The target is a plasmid stabilization system protein from an unclassified Methanothrix, or possibly one domain of it: MEFKVEISPRAQKYLKSLDKGEARIIKGHINELRKDPYTPRSQCDIIKETGKRPPLYRLRAGRHRVEYFIEEDAVFISRIFLRSGSSDYR

The starting design is a 93-residue minibinder: MKVKIEKDEEEEDVVRITLEAEPGEEIEEPTRYYAFVWKPEKNGKLEDIEELVFLYAEDENGDIDFLDLSEIKDEKVKKVLIEAIEEAIKLLQ

Modelled complex:
Amino acid sequence: MEFKVEISPRAQKYLKSLDKGEARIIKGHINELRKDPYTPRSQCDIIKETGKRPPLYRLRAGRHRVEYFIEEDAVFISRIFLRSGSSDYR
Amino acid sequence: MKVKIEKDEEEEDVVRITLEAEPGEEIEEPTRYYAFVWKPEKNGKLEDIEELVFLYAEDENGDIDFLDLSEIKDEKVKKVLIEAIEEAIKLLQ
């Protein structure tokens, strides 16, 4: 079963600011999340953040990081941002 | 076609548009579209409606695709979306 995807207004505004090539890369990763938003794999570099309710996940998509959470059968994308701020530690 | 135009309760300068085919309507896939419209910047040189909108569609399998208005194949859908976006811009003023 595949998941529905919902993208927050904030994330959509960020996507609009990107060139089309970068946005296309992120779209591809989001559609891969629909298949299995939990399991890290070669084309889905997923990290679960601890201490959040509901649990918050991060996906690397090129230079960007996609934050999302999951409820029932939907993936809710809350934020998209540049990796450089977080990459110092991971 | 069913159209919803709603101001975002939490994001002050955003209007959401949902467009979907009604049961029995003959619309080419994709049949469900989402658009988010932002308030124009006062000092910006934004003369193109495309610059104020993020648009995506959902196909029959649930995969999403990001679109420009020019990429919409169904002319009926395109016309309805443009009208809804123009209405959304009025709500933001």

The site runs across the target's helices, from Pro9, Gln12, Leu15 and Lys16 to Lys20, Lys27, Asn31 and Arg34, mixing nonpolar surface with positive charge. The binder meets it mainly with its third, fourth and fifth strands and nearby loops. All structures and binding changes here come from computation, and none has been confirmed by measurement. Each mutant is compared with the parent sequence, meaning the best design up to that point.

Mutant D63W is predicted to be a badly compromised binder. Asp63, on the binder's fifth strand, forms a salt bridge with target Arg34 and lies against Asn31, though it also sits near the like-charged Glu2. Tryptophan removes that repulsion, but gives up the bridge and adds bulk. The mutant has no reliable placement on the target, so its new contacts cannot be read.

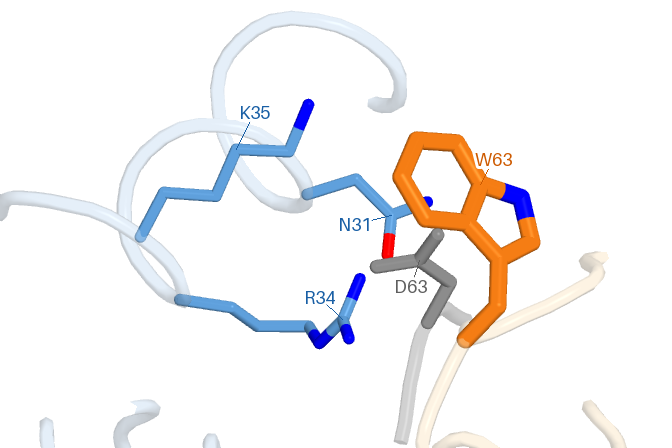
D63W beside target Asn31, Arg34 and Lys35, with the old side chain in gray, the new one in orange and target residues in blue. These views use one predicted model apiece and draw its polar contacts as dashes; some don't hold up in repeat predictions, and the text doesn't count them.

For E11S+D63Y, binding is expected to fall sharply. Serine shortens a binder loop residue that touches target Pro9, while tyrosine removes the charge facing Arg34. No clear bound arrangement emerges. Both aromatic replacements of Asp63 fare poorly, which suggests that the carboxylate matters, although Ser11 may share the blame here.

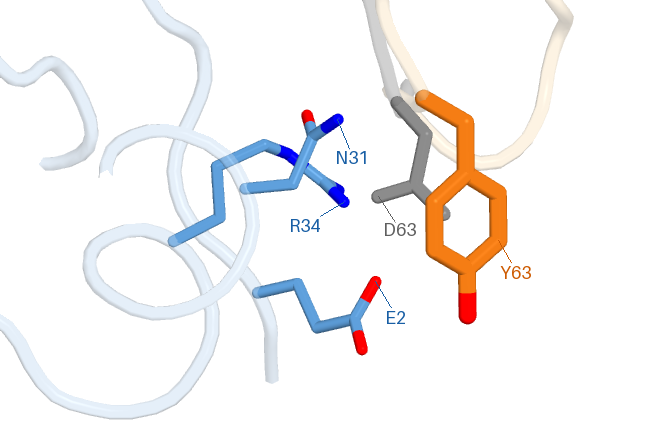
D63Y overlaid on the parent's pose, near target Glu2, Asn31 and Arg34.

E58V against the parent sequence gives a large predicted advantage to the parent. Binder Glu58, on the fourth strand, has no steady contact with the target, yet with valine the docking becomes uncertain. The contacts do not explain this. Losing a negative charge near a lysine-rich partner is one possible cause.

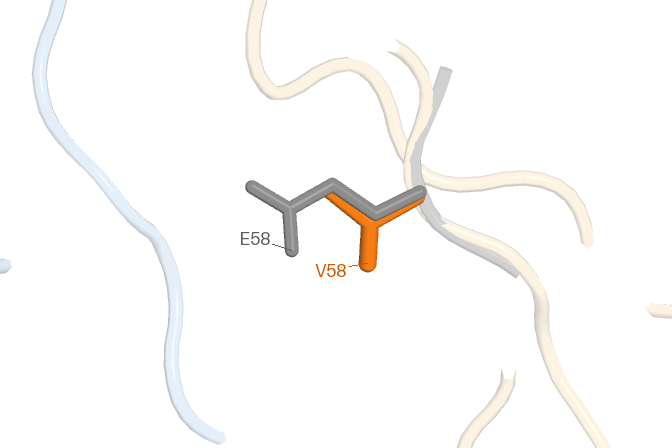
E58V overlaid on the parent's pose, with no target residue near enough to draw.

The R16K mutant should, by prediction, bind far less tightly than the parent sequence. The swap keeps the positive charge on the binder's second strand, where Arg16 makes no consistent target contact. Even so, the complex loses its defined geometry, for reasons the contacts do not reveal.

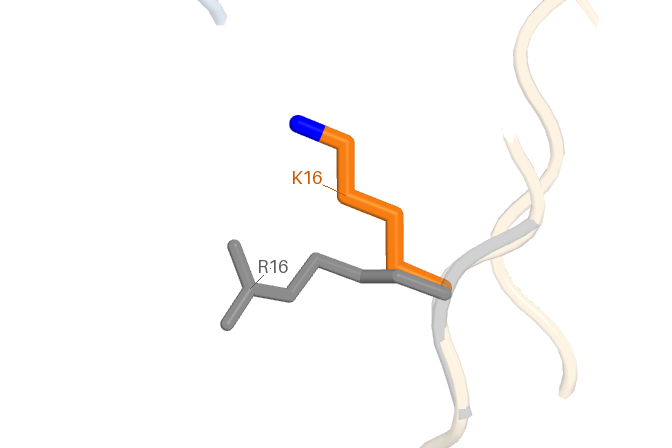
R16K overlaid on the parent's pose, with no target residue in range.

Mutant L52V+F54H is modelled as an improved binder. Phe54, on the binder's fourth strand, rests against target Gln12, Leu15 and Lys16. Histidine keeps a flat ring against Leu15 and Lys16 and adds a hydrogen bond to Gln12, which phenylalanine's ring cannot make. In the nearby loop, Leu52 has no steady contact and Val52 only grazes Lys16. The hydrogen bond is a plausible source of the gain, but neither swap is tested alone. Both carry forward into the new parent sequence.

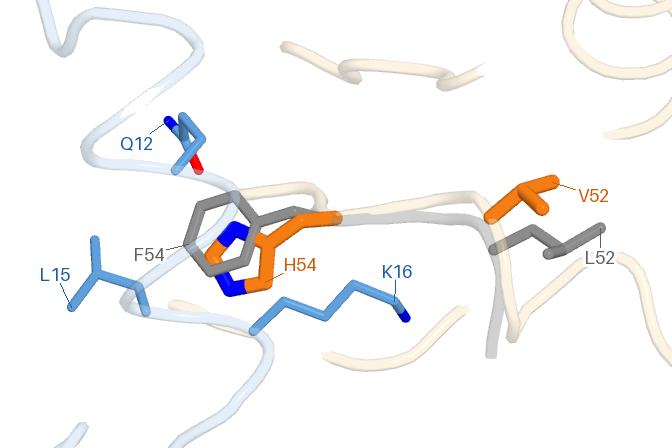
L52V+F54H with target Gln12, Leu15 and Lys16.

For V52D, the prediction is a steep drop in binding. An aspartate might seem a natural partner for target Lys16, which binder Val52 brushes, but the mutant finds no dependable pose. Leucine and valine are both accommodated here, so this loop may need a nonpolar side chain to hold its shape.

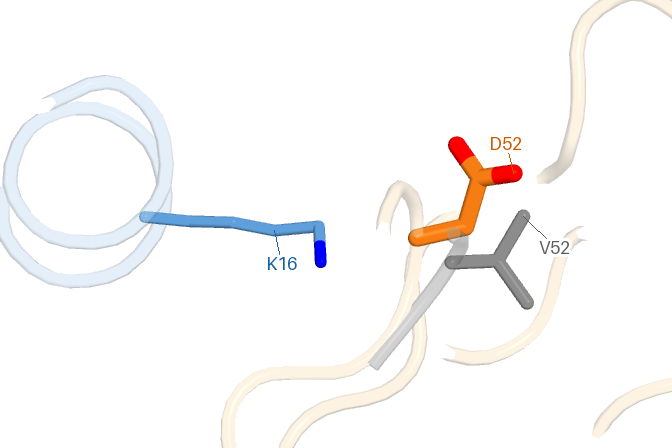
V52D overlaid on the parent's pose, beside target Lys16.

Comparing F66Y with the parent sequence, computed binding strongly favors the parent. Phe66, on the binder's fifth strand, nestles among target Ile7, Leu15, Ala23 and Lys27. Tyrosine adds just a hydroxyl, yet the docking is no longer well defined. A polar tip probably fits badly in this largely hydrophobic pocket, where it would shed water and might find no partner.

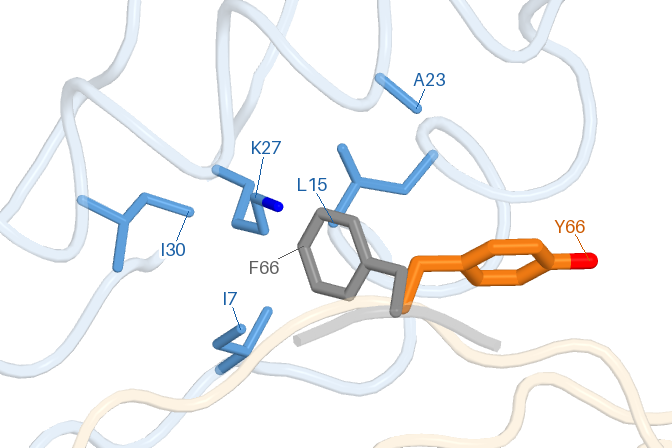
F66Y overlaid on the parent's pose, among target Ile7, Leu15, Ala23, Lys27 and Ile30.

The F66H+E71D mutant is expected to bind much more weakly than the parent sequence. Histidine puts a smaller, polar ring in the same pocket, and aspartate shortens binder Glu71, a loop residue now paired with target Lys20. No convincing complex results. Either swap could be responsible, though the outcome agrees with a pocket that dislikes polarity.

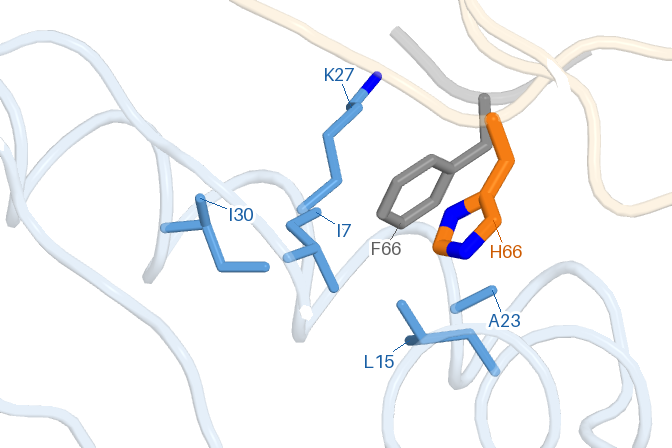
F66H overlaid on the parent's pose, among target Ile7, Leu15, Ala23, Lys27 and Ile30.

Mutant V52H+H54F comes out as a much poorer binder in the prediction, with no settled placement. Restoring binder Phe54 removes the side-chain hydrogen bond to target Gln12, and His52 sets a polar ring beside Lys16. Since the starting design docks with Phe54, the lost bond seems unlikely to be the whole cause, and His52 may be disturbing its loop.

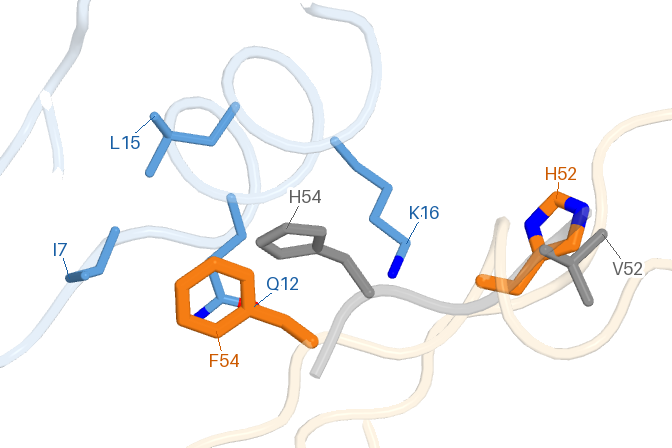
V52H+H54F with target Ile7, Gln12, Leu15 and Lys16.

For R16E, modelled binding falls a long way. In the current parent, binder Arg16 leans on target Pro9. Glutamate shortens the side chain and reverses its charge, and the pose becomes unreliable. Lysine also does poorly here, so charge alone is an unlikely explanation. Arginine's reach or its flat guanidinium group may be what counts.

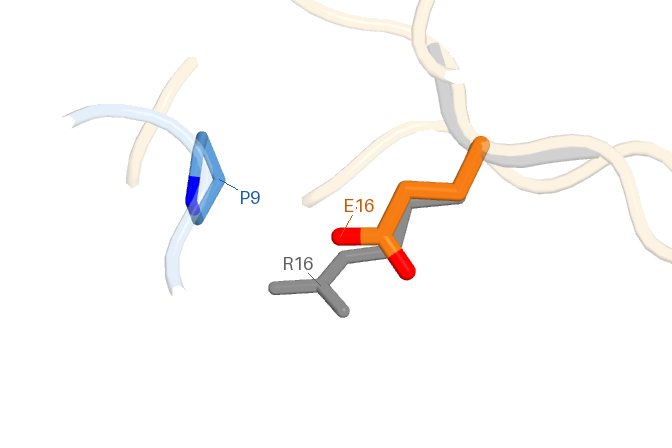
R16E overlaid on the parent's pose, next to target Pro9.

F36W+I64V against the parent sequence leaves the parent far ahead in predicted binding. Phe36, on the binder's third strand, contacts target Pro9 and Gln12, and tryptophan needs more room there. Binder Ile64 hydrogen-bonds to target Asn31 through its backbone, which valine could in principle do too. Crowding at position 36 may explain the uncertain docking, but the swaps are not separated.

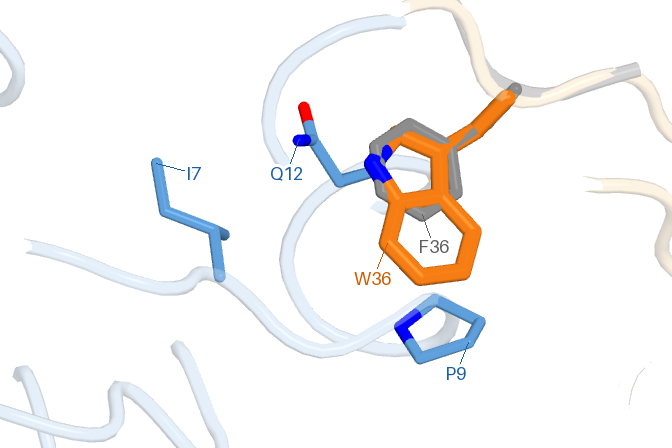
F36W with target Ile7, Pro9 and Gln12.

The E50A mutant should hold the target far less tightly than the parent sequence, according to the model. Binder Glu50 sits in a loop and makes a backbone hydrogen bond to target Lys16. Alanine keeps that backbone, so this contact does not directly explain why the pose is lost. The glutamate may steady the loop or add attraction toward the target's lysines.

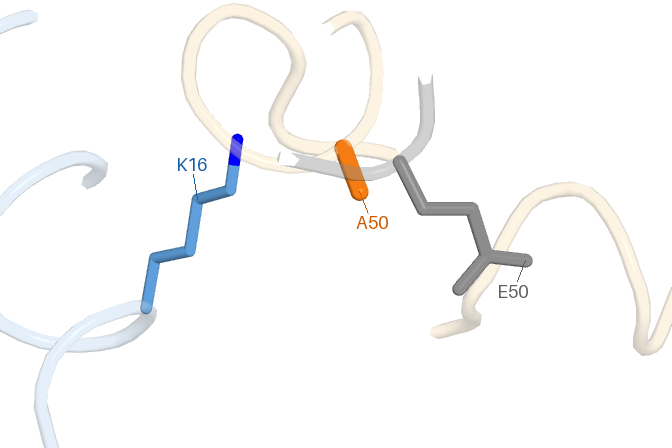
E50A beside target Lys16.

Mutant E11R+E51M is computed to be a severely weakened binder. Both swaps lie in binder loops: Glu11 touches target Pro9, and Glu51 only skims Lys16. Together they remove two negative charges and add a positive one near target Arg10. Poorer charge complementarity could explain the lack of a clear complex, though neither swap can be singled out.

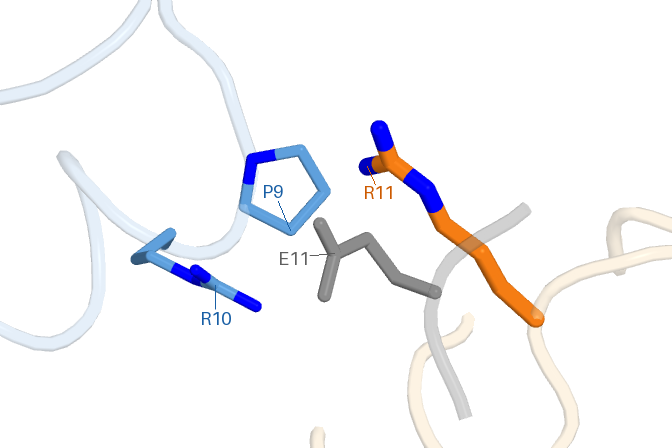
E11R overlaid on the parent's pose, near target Pro9 and Arg10.

For F36A, binding is expected to rise substantially. Alanine still touches target Pro9 and Gln12, as the phenylalanine does, and the gains appear on the binder's neighboring strand. His54 adds a backbone hydrogen bond to Gln12 and packs against it, while Tyr56 hydrogen-bonds to the backbone of target Ile7. The large ring was probably holding the surfaces apart, so a residue that makes contacts can still be in the way. F36A joins the parent sequence.

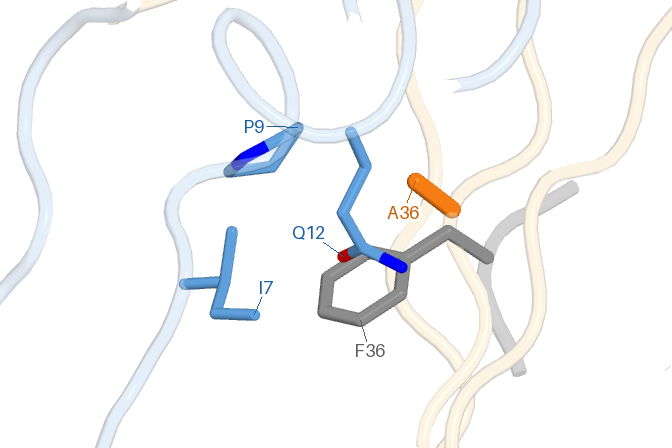
F36A with target Ile7, Pro9 and Gln12.

Between E58V+E60P and the parent sequence, the predicted advantage goes heavily to the parent. Neither binder glutamate contacts the target steadily, so the interface offers no direct explanation for the undefined pose. E58V was already damaging alone in the starting design. Proline may also strain the loop at position 60, but its share is unknown.

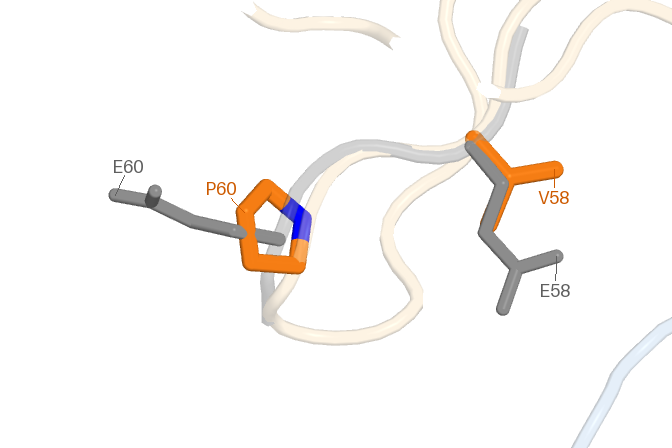
E58V+E60P overlaid on the parent's pose, with no target residue close enough to show.

The E11L+D65A mutant is predicted to bind far more loosely than the parent sequence, and it docks in no trustworthy way. Binder Glu11 now makes only glancing contact with target Arg10, whereas Asp65, on the fifth strand, forms a salt bridge with target Lys27. Alanine cannot keep that bridge, which makes it the more obvious suspect, although both swaps remove a negative charge.

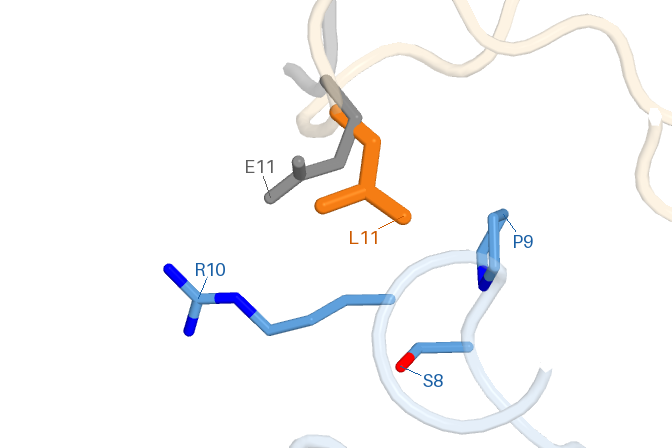
E11L overlaid on the parent's pose, near target Ser8, Pro9 and Arg10.

Mutant A36T+E50I is modelled as a greatly impaired binder, without a dependable pose. Threonine places a branched, polar side chain where binder Ala36 fits against target Pro9 and Gln12. Isoleucine replaces binder Glu50, whose backbone bonds to target Lys16. Because E50A was harmful alone, losing the glutamate may be enough, and threonine's own effect remains open.

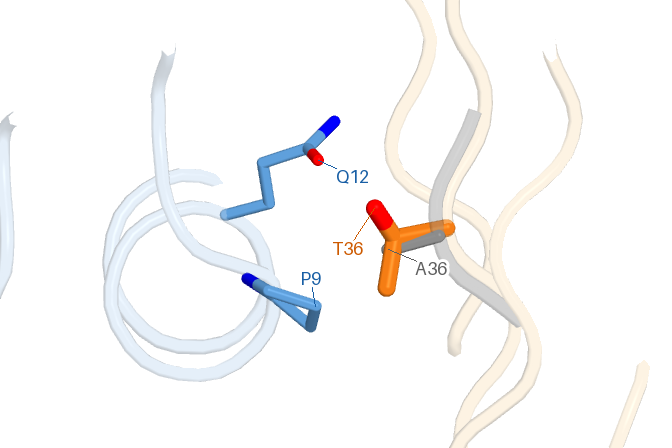
A36T overlaid on the parent's pose, by target Pro9 and Gln12.

For Y56K+D68A, the model expects binding to drop steeply. Tyr56, on the binder's fourth strand, lies against target Ile7 and Gln12 and hydrogen-bonds to the Ile7 backbone. Lysine offers neither its ring nor its hydroxyl. Alanine at binder loop position 68 removes the salt bridge to target Lys20. Either loss could account for the uncertain placement.

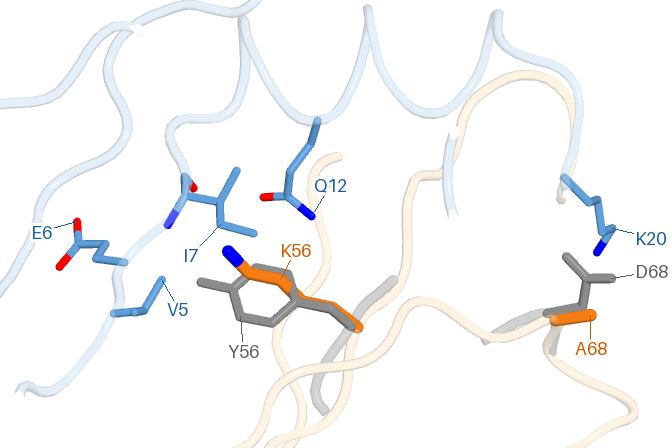
Y56K+D68A overlaid on the parent's pose, with target Val5, Glu6, Ile7, Gln12 and Lys20.

W38P against the parent sequence shows a wide predicted margin for the parent. Trp38, on the binder's third strand, lays its broad ring against target Lys13 and Lys16, whose long carbon chains suit an aromatic partner. Proline removes that surface and also lacks the backbone NH used in strand pairing. The loss of a defined complex may reflect the contact, the fold or both.

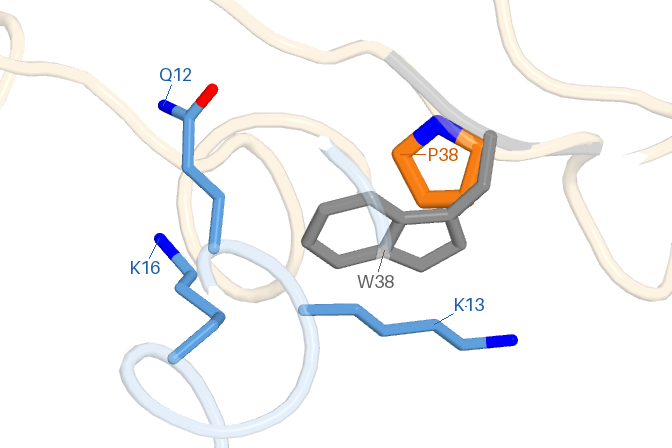
W38P overlaid on the parent's pose, near target Gln12, Lys13 and Lys16.

The best design overall carries F36A+L52V+F54H. It is predicted to bind far better than the starting design, with a confidently modelled interface: MKVKIEKDEEEEDVVRITLEAEPGEEIEEPTRYYAAVWKPEKNGKLEDIEEVVHLYAEDENGDIDFLDLSEIKDEKVKKVLIEAIEEAIKLLQ

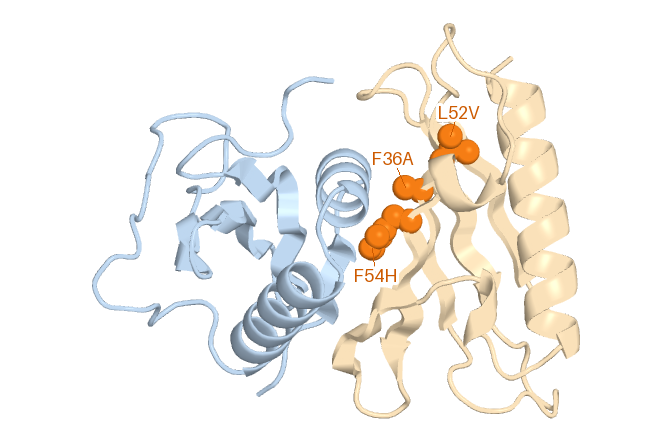
The final complex, with the target in pale blue, the binder in pale orange and the side chains that differ from the start as orange spheres.

The predictions favor a binder that fits closely around target Pro9 and Gln12. That means alanine rather than a large ring at binder position 36, with His54 hydrogen-bonding to Gln12 and Tyr56 reaching the Ile7 backbone. Binder Val14 and Arg16 also meet Pro9, and arginine is preferred to lysine or glutamate. Aromatic surface carries the neighboring patches: Trp38 against target Lys13 and Lys16, and the wholly nonpolar ring of Phe66 among target Ile7, Leu15, Ala23 and Lys27.

Around these, the models favor acidic partners for the target's positive charges: binder Asp63 for Arg34, Asp65 for Lys27 and Asp68 for Lys20, although only Asp63 is tested alone. Backbone hydrogen bonds complete the interface, from binder Glu50 and Val53 to target Lys16, from Asn61 and Gly62 to Arg34, and from Ile64 to Asn31. The predictions argue against polar groups at binder positions 52 and 66, bulk at 36, proline at 38, and the removal of acidic side chains, even those such as Glu50 and Glu58 that form no salt bridge with the target.